Client: The target is a LytTR family transcriptional regulator from Filimonas effusa.

Target sequence: MSCFIFNRNKLIRIPMKDIVLIKAAGPFTNIYTVNGEKYPTNLTLKEFEEILGDKEFCRVHRSSIIALPRIQSIEARVVDLGDRQVAVSRTYYPLLLSKIDKFFKVKTKKKKK

Starting minibinder: DEEEVEEVVEYASRLYMLLQALKNGKVSKSTYEYLVNIFERYLRYLVEQGELSEKQFKVLMRKVREQ

Folding the sequences together gives this model.
Amino acid sequence: MSCFIFNRNKLIRIPMKDIVLIKAAGPFTNIYTVNGEKYPTNLTLKEFEEILGDKEFCRVHRSSIIALPRIQSIEARVVDLGDRQVAVSRTYYPLLLSKIDKFFKVKTKKKKK
Amino acid sequence: DEEEVEEVVEYASRLYMLLQALKNGKVSKSTYEYLVNIFERYLRYLVEQGELSEKQFKVLMRKVREQ
Repeated sequence: MSCFIFNRNKLIRIPMKDIVLIKAAGPFTNIYTVNGEKYPTNLTLKEFEEILGDKEFCRVHRSSIIALPRIQSIEARVVDLGDRQVAVSRTYYPLLLSKIDKFFKVKTKKKKK
Repeated sequence: DEEEVEEVVEYASRLYMLLQALKNGKVSKSTYEYLVNIFERYLRYLVEQGELSEKQFKVLMRKVREQ
């Protein structure tokens, strides 16, 4: 599955597995990928939430959505994504913790009873 | 087929670029709408191939038709 975006005057396909961070920056919203590339788009964070859903992506700030599979660590409401760190607002932090628990349970725990 | 999908993405991208160059009255409204409908058919093909979700299709078409 890929994310299709309008980057300037082009339609670009980005594999969803390559997306690390989506961050609003003034009039544009940028996609950051695993290879360090940045793609400006004309889509809003709300539109990205519609497109990406909430199974593998989580809004963590009014200006940021992160990819859950790319989380390396979380400390003091800061998420380490590898080559960058992203602040998590107090409003979104409980949501993030809930999604991390659900997302990683299947991969790290075999039973829940 | 994956190669066919990649060709359709390229065609859609070129057509989107053309639409951006032609908007704001540079061609007749009917000509512009004809090109938008072709673009939509390319995106529908991608939906049928499982490469583009229905939600993403709707967002992209909304953006094209707004501006």

Consultant: Every structure and outcome here is computed, not measured, with each effect judged by comparing predicted interfaces.

Client: What happens on changing binder Gln56 to Leu? In helix 3, the glutamine hydrogen-bonds to the backbone of target Ser2 and Phe4 and rests against Cys3, Phe4 and Ile51.

Consultant: The mutant comes out behind its parent, the starting design, in the prediction, and has no reliable placement on the target. Leucine cannot hydrogen-bond through its side chain, so it probably leaves that strand's backbone without a partner.

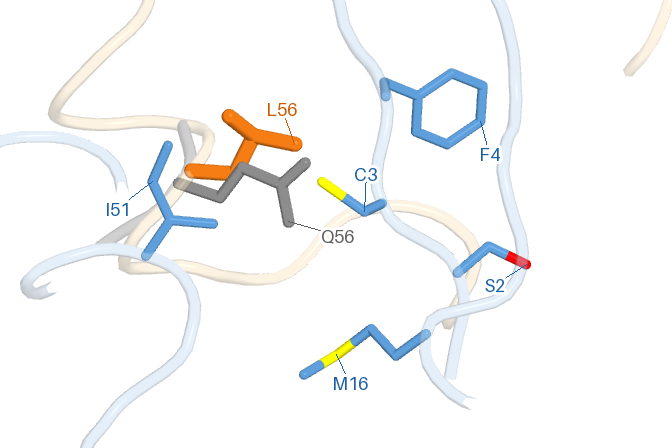
Gln56 to Leu near target Ser2, Cys3, Phe4 and Ile51, with the old side chain gray, the new one orange and target residues blue. Each close-up shows one of several predicted models, with close polar atoms joined by dashes; the text goes by what most predictions agree on, which may be fewer bonds.

Client: And binder Lys55 to Arg with Gln56 to Asn? Lys55 only grazes target Glu50, while its neighbor holds the strand.

Consultant: The prediction puts this pair behind, with the binding mode uncertain. Both changes preserve chemical character while altering shape and reach, and this mutant cannot tell us which is responsible.

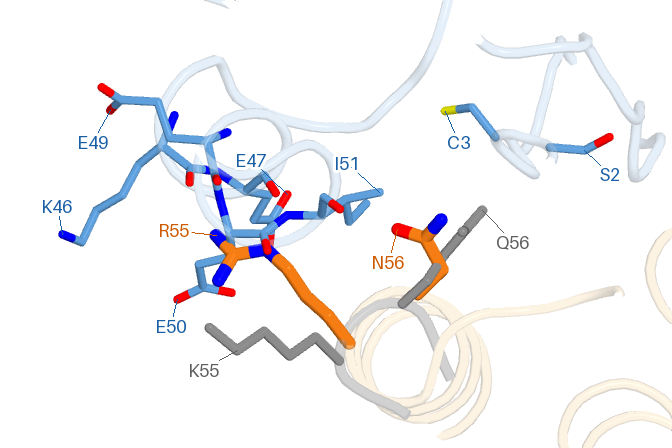
Lys55 to Arg and Gln56 to Asn near target Ser2, Cys3, Glu50 and Ile51.

Client: What about binder Tyr16 to Asp with Gln56 to Leu? The tyrosine, in helix 1, lies against target Phe6, Asn9 and Lys10.

Consultant: It also comes out behind, without a dependable predicted arrangement. Leu56 is already unfavorable alone, so the aspartate's own effect stays unknown.

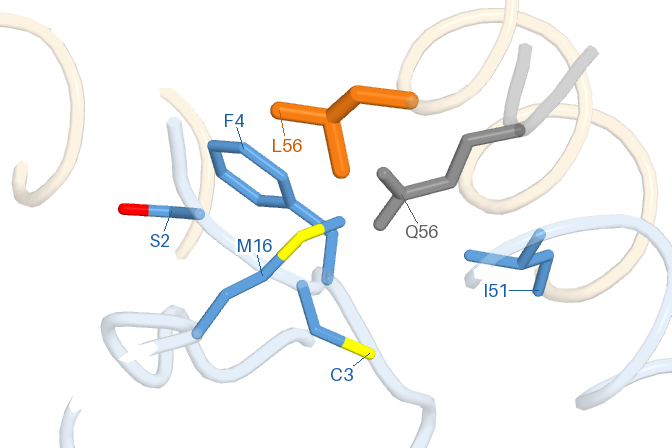
Gln56 to Leu near target Ser2, Cys3, Phe4 and Ile51.

Client: Suppose binder Tyr16 to Trp is the only change, putting a larger ring where tyrosine meets target Phe6, Asn9 and Lys10.

Consultant: That falls behind the parent, and the prediction cannot place it with confidence. Being aromatic is evidently not enough; the site may suit tyrosine's particular size and shape.

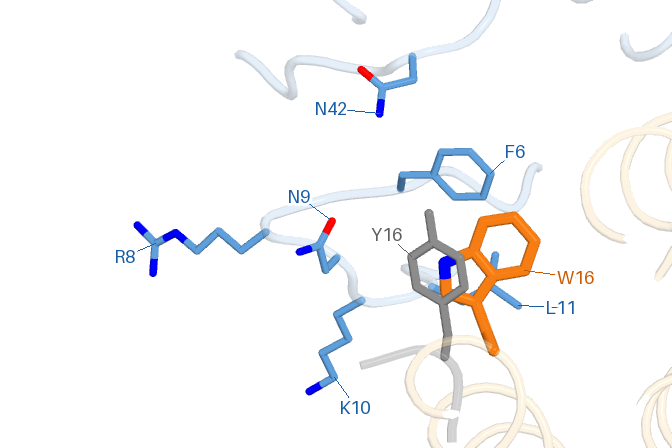
Tyr16 to Trp near target Phe6, Asn9 and Lys10.

Client: How about binder Phe39 to Met? That helix 2 ring touches target Phe6.

Consultant: The two come out about level in the prediction, so the parent stays. Methionine might supply similar hydrophobic bulk, but the mutant's position on the target is too uncertain to tell.

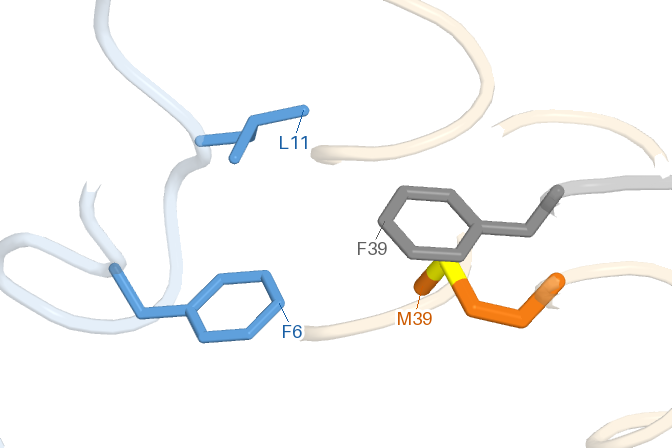
Phe39 to Met near target Phe6 and Leu11.

Client: And binder Tyr16 to Arg, again replacing the ring beside target Phe6, Asn9 and Lys10?

Consultant: Arginine comes out behind, with no trustworthy docking predicted. A positive charge near target Lys10 may be unwelcome, but since tryptophan also loses, the likelier shared cause is the loss of tyrosine's fit.

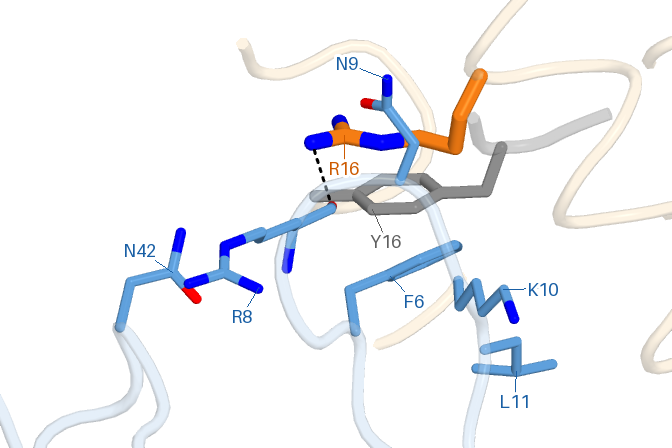
Tyr16 to Arg near target Phe6, Arg8, Asn9 and Lys10.

Client: What does binder Met17 to Arg do? The methionine, in helix 1, leans on target Asn9 and Lys10.

Consultant: In the prediction it is roughly a tie, and the parent stands. Arginine keeps the contact with target Asn9 and gives up Lys10, which suggests that methionine's contact with the lysine contributes little.

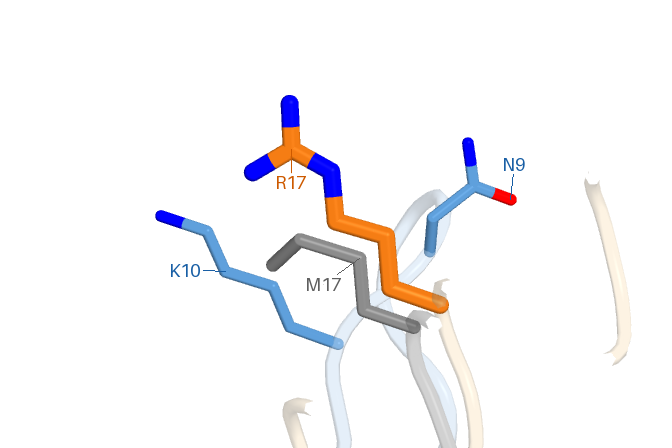
Met17 to Arg near target Asn9 and Lys10.

Client: What about binder Leu52 to Ile, in the loop before helix 3, where leucine sits against target Phe4?

Consultant: The prediction leaves it behind and settles on no clear binding mode. Isoleucine is just as greasy but branches closer to the backbone, which may spoil the fit against the ring or the loop's shape.

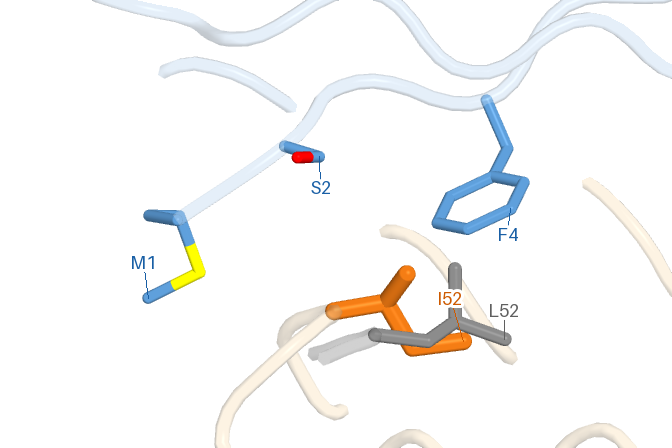
Leu52 to Ile near target Met1, Ser2 and Phe4.

Client: In the same loop, binder Glu51 forms a salt bridge with target Arg13. What of Glu51 to Asn?

Consultant: It comes out about even in the prediction, though its placement is doubtful, and it is not kept. Neutral asparagine cannot make a salt bridge, so this one may be dispensable here, perhaps because binder Glu6 also pairs with the arginine in the parent.

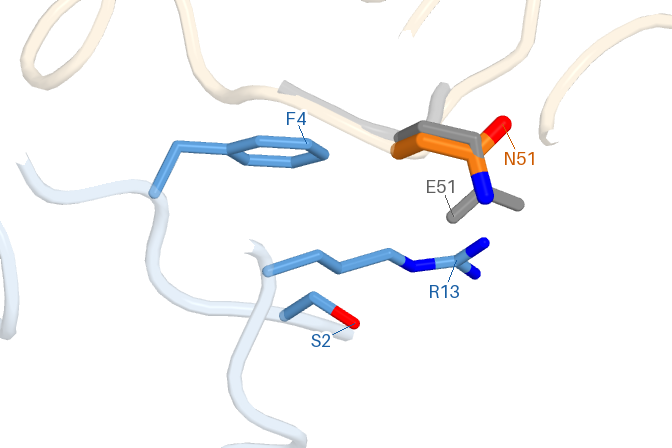
Glu51 to Asn near target Ser2, Phe4 and Arg13.

Client: Consider binder Gln56 to Arg with Lys63 to Arg. Gln56 holds the target strand; Lys63, further along helix 3, touches target Phe6 and Leu43, hydrogen-bonds to the Asn42 backbone and pairs with Glu47.

Consultant: This mutant lands behind in the prediction, with no convincing arrangement. Bulky arginines could crowd the face of helix 3, but neither change can be blamed individually.

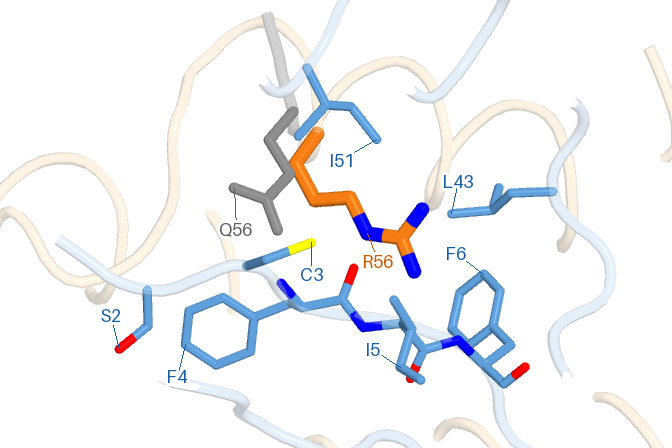
Gln56 to Arg near target Ser2, Cys3, Phe4 and Ile51.

Client: And binder Met17 to Glu with Lys63 to Gln? These replace the methionine beside target Asn9 and Lys10, and the lysine reaching Phe6, Asn42, Leu43 and Glu47.

Consultant: Together they come out ahead in the prediction, and this becomes the parent. Glu17 just brushes target Asn9 and Lys10, and Gln63 keeps only Phe6. Elsewhere, binder Glu2 takes over from Glu6 at target Arg13, binder Glu51 gains a hydrogen bond to target Ser2 as Gln56 loses its own, and binder Lys55 settles against target Glu50 while Val59 leaves target Glu47. An acid near target Lys10 may help, as may this reseating, but the credit cannot be divided.

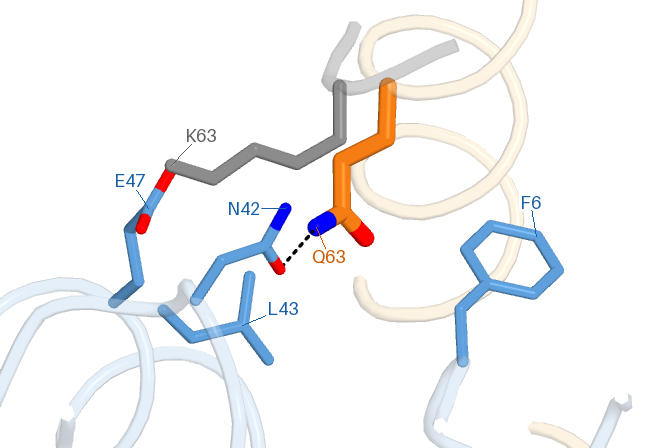
Lys63 to Gln near target Phe6, Asn42, Leu43 and Glu47.

Client: On this parent, what about binder Glu51 to Asn with Ser53 to Glu? Glu51 now hydrogen-bonds to target Ser2 through both backbone and side chain, touches Phe4 and pairs with Arg13. Binder Ser53 contacts target Met1.

Consultant: The pair comes out far behind, and the prediction finds no secure placement. Asn51 is neutral in the earlier parent, so either Glu51 matters more in this one, or Glu53 is poorly tolerated, or both.

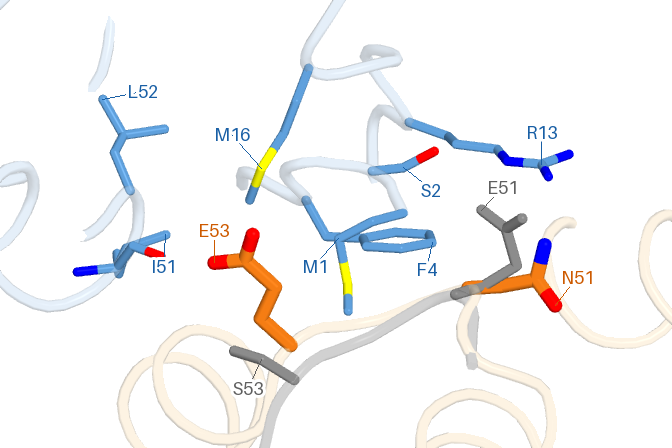
Glu51 to Asn and Ser53 to Glu near target Met1, Ser2, Phe4 and Arg13.

Client: What happens with binder Leu60 to Tyr? The leucine, in helix 3, nestles among target Phe4, Phe6 and Leu11.

Consultant: Tyrosine ends up far behind in the prediction, with its docking unresolved. A rigid ring tipped with a hydroxyl is probably too large and too polar for this hydrophobic spot.

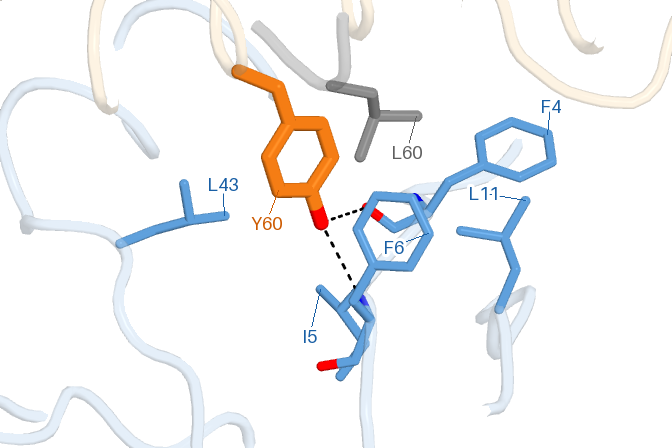
Leu60 to Tyr near target Phe4, Phe6 and Leu11.

Client: And binder Gln56 to Asn by itself? In this parent the glutamine touches target Cys3, Phe4 and Ile51 and hydrogen-bonds to the Phe4 backbone.

Consultant: It comes out far ahead in the prediction and is the new parent. Asparagine keeps the hydrogen bond and the contacts with target Phe4 and Ile51, drops Cys3, and binder Leu60 now reaches target Ile5 too. The shorter amide plausibly lets helix 3 sit closer. Its earlier loss alongside Arg55 could reflect either that partner or the different parent.

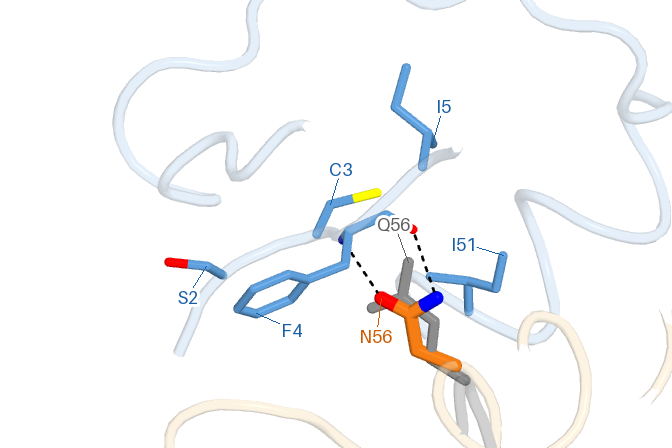
Gln56 to Asn near target Cys3, Phe4, Ile5 and Ile51.

Client: What about binder Gly50 to Ala, a loop residue that hardly reaches target Met1?

Consultant: The prediction puts alanine ahead, so it joins the parent. Its contact with target Met1 remains faint, so the contacts do not explain the gain. Alanine might stiffen the loop carrying binder Glu51 and Leu52.

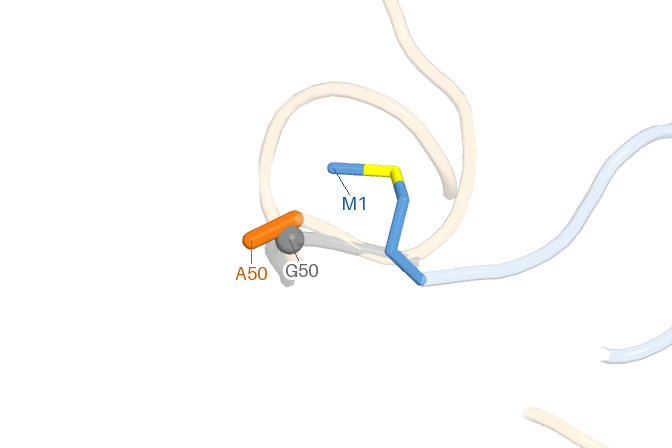
Gly50 to Ala near target Met1.

Client: And binder Val9 to Ile with Tyr11 to Arg, both in helix 1? Val9 touches target Phe4 and Arg13, while Tyr11 has no consistent target contact.

Consultant: The mutant comes out level in the prediction, and neither change is kept. Ile9 touches the same residues, and Arg11 has no steady partner either. Binder Glu6 regains its salt bridge with target Arg13 while binder Glu51 loses a hydrogen bond to target Ser2, possibly an even trade.

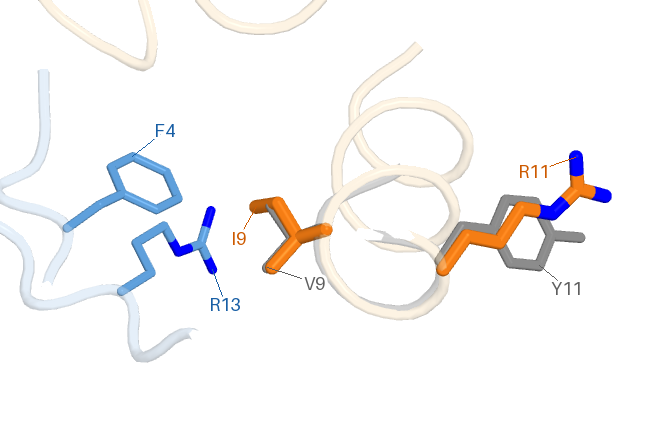
Val9 to Ile and Tyr11 to Arg, with target Phe4 and Arg13.

Client: Which design is best overall?

Consultant: The one carrying Met17 to Glu, Gly50 to Ala, Gln56 to Asn and Lys63 to Gln. It comes out far ahead of the start, with a confidently predicted interface.

Final sequence: DEEEVEEVVEYASRLYELLQALKNGKVSKSTYEYLVNIFERYLRYLVEQAELSEKNFKVLMRQVREQ

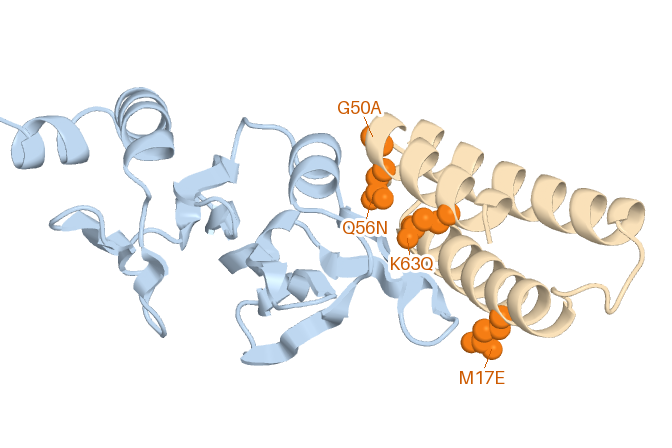
The final complex, with the target pale blue, the binder pale orange and side chains that differ from the start as orange spheres.

Client: So what does this target want from a binder?

Consultant: The predictions favor a snug cover over target Phe4 and Phe6. Binder Val9, Leu46 and Leu52 meet Phe4; Tyr16, Phe39, Gln63 and Val64 meet Phe6; and Leu60 spans both. Shape seems to matter most for the binder's tyrosine at 16 and leucines at 52 and 60, while 9 and 39 look more forgiving.

They also favor polar partners for the target's backbone: a short amide at binder 56 for target Phe4, with binder Glu51 bonding to Ser2 and binder Ser13 to Leu11. Alanine is preferred over glycine at binder 50.

Around the rim, the final model pairs binder Glu2 and Glu51 with target Arg13, binder Glu17 with target Lys10, and binder Arg62 with target Glu47, although no mutant shows any one salt bridge to be essential. Glu17 and Gln63 are supported only as a pair.

On the binder, the predictions argue against leucine at 56, tryptophan or arginine at 16, isoleucine at 52, and especially tyrosine at 60 or Asn51 combined with Glu53.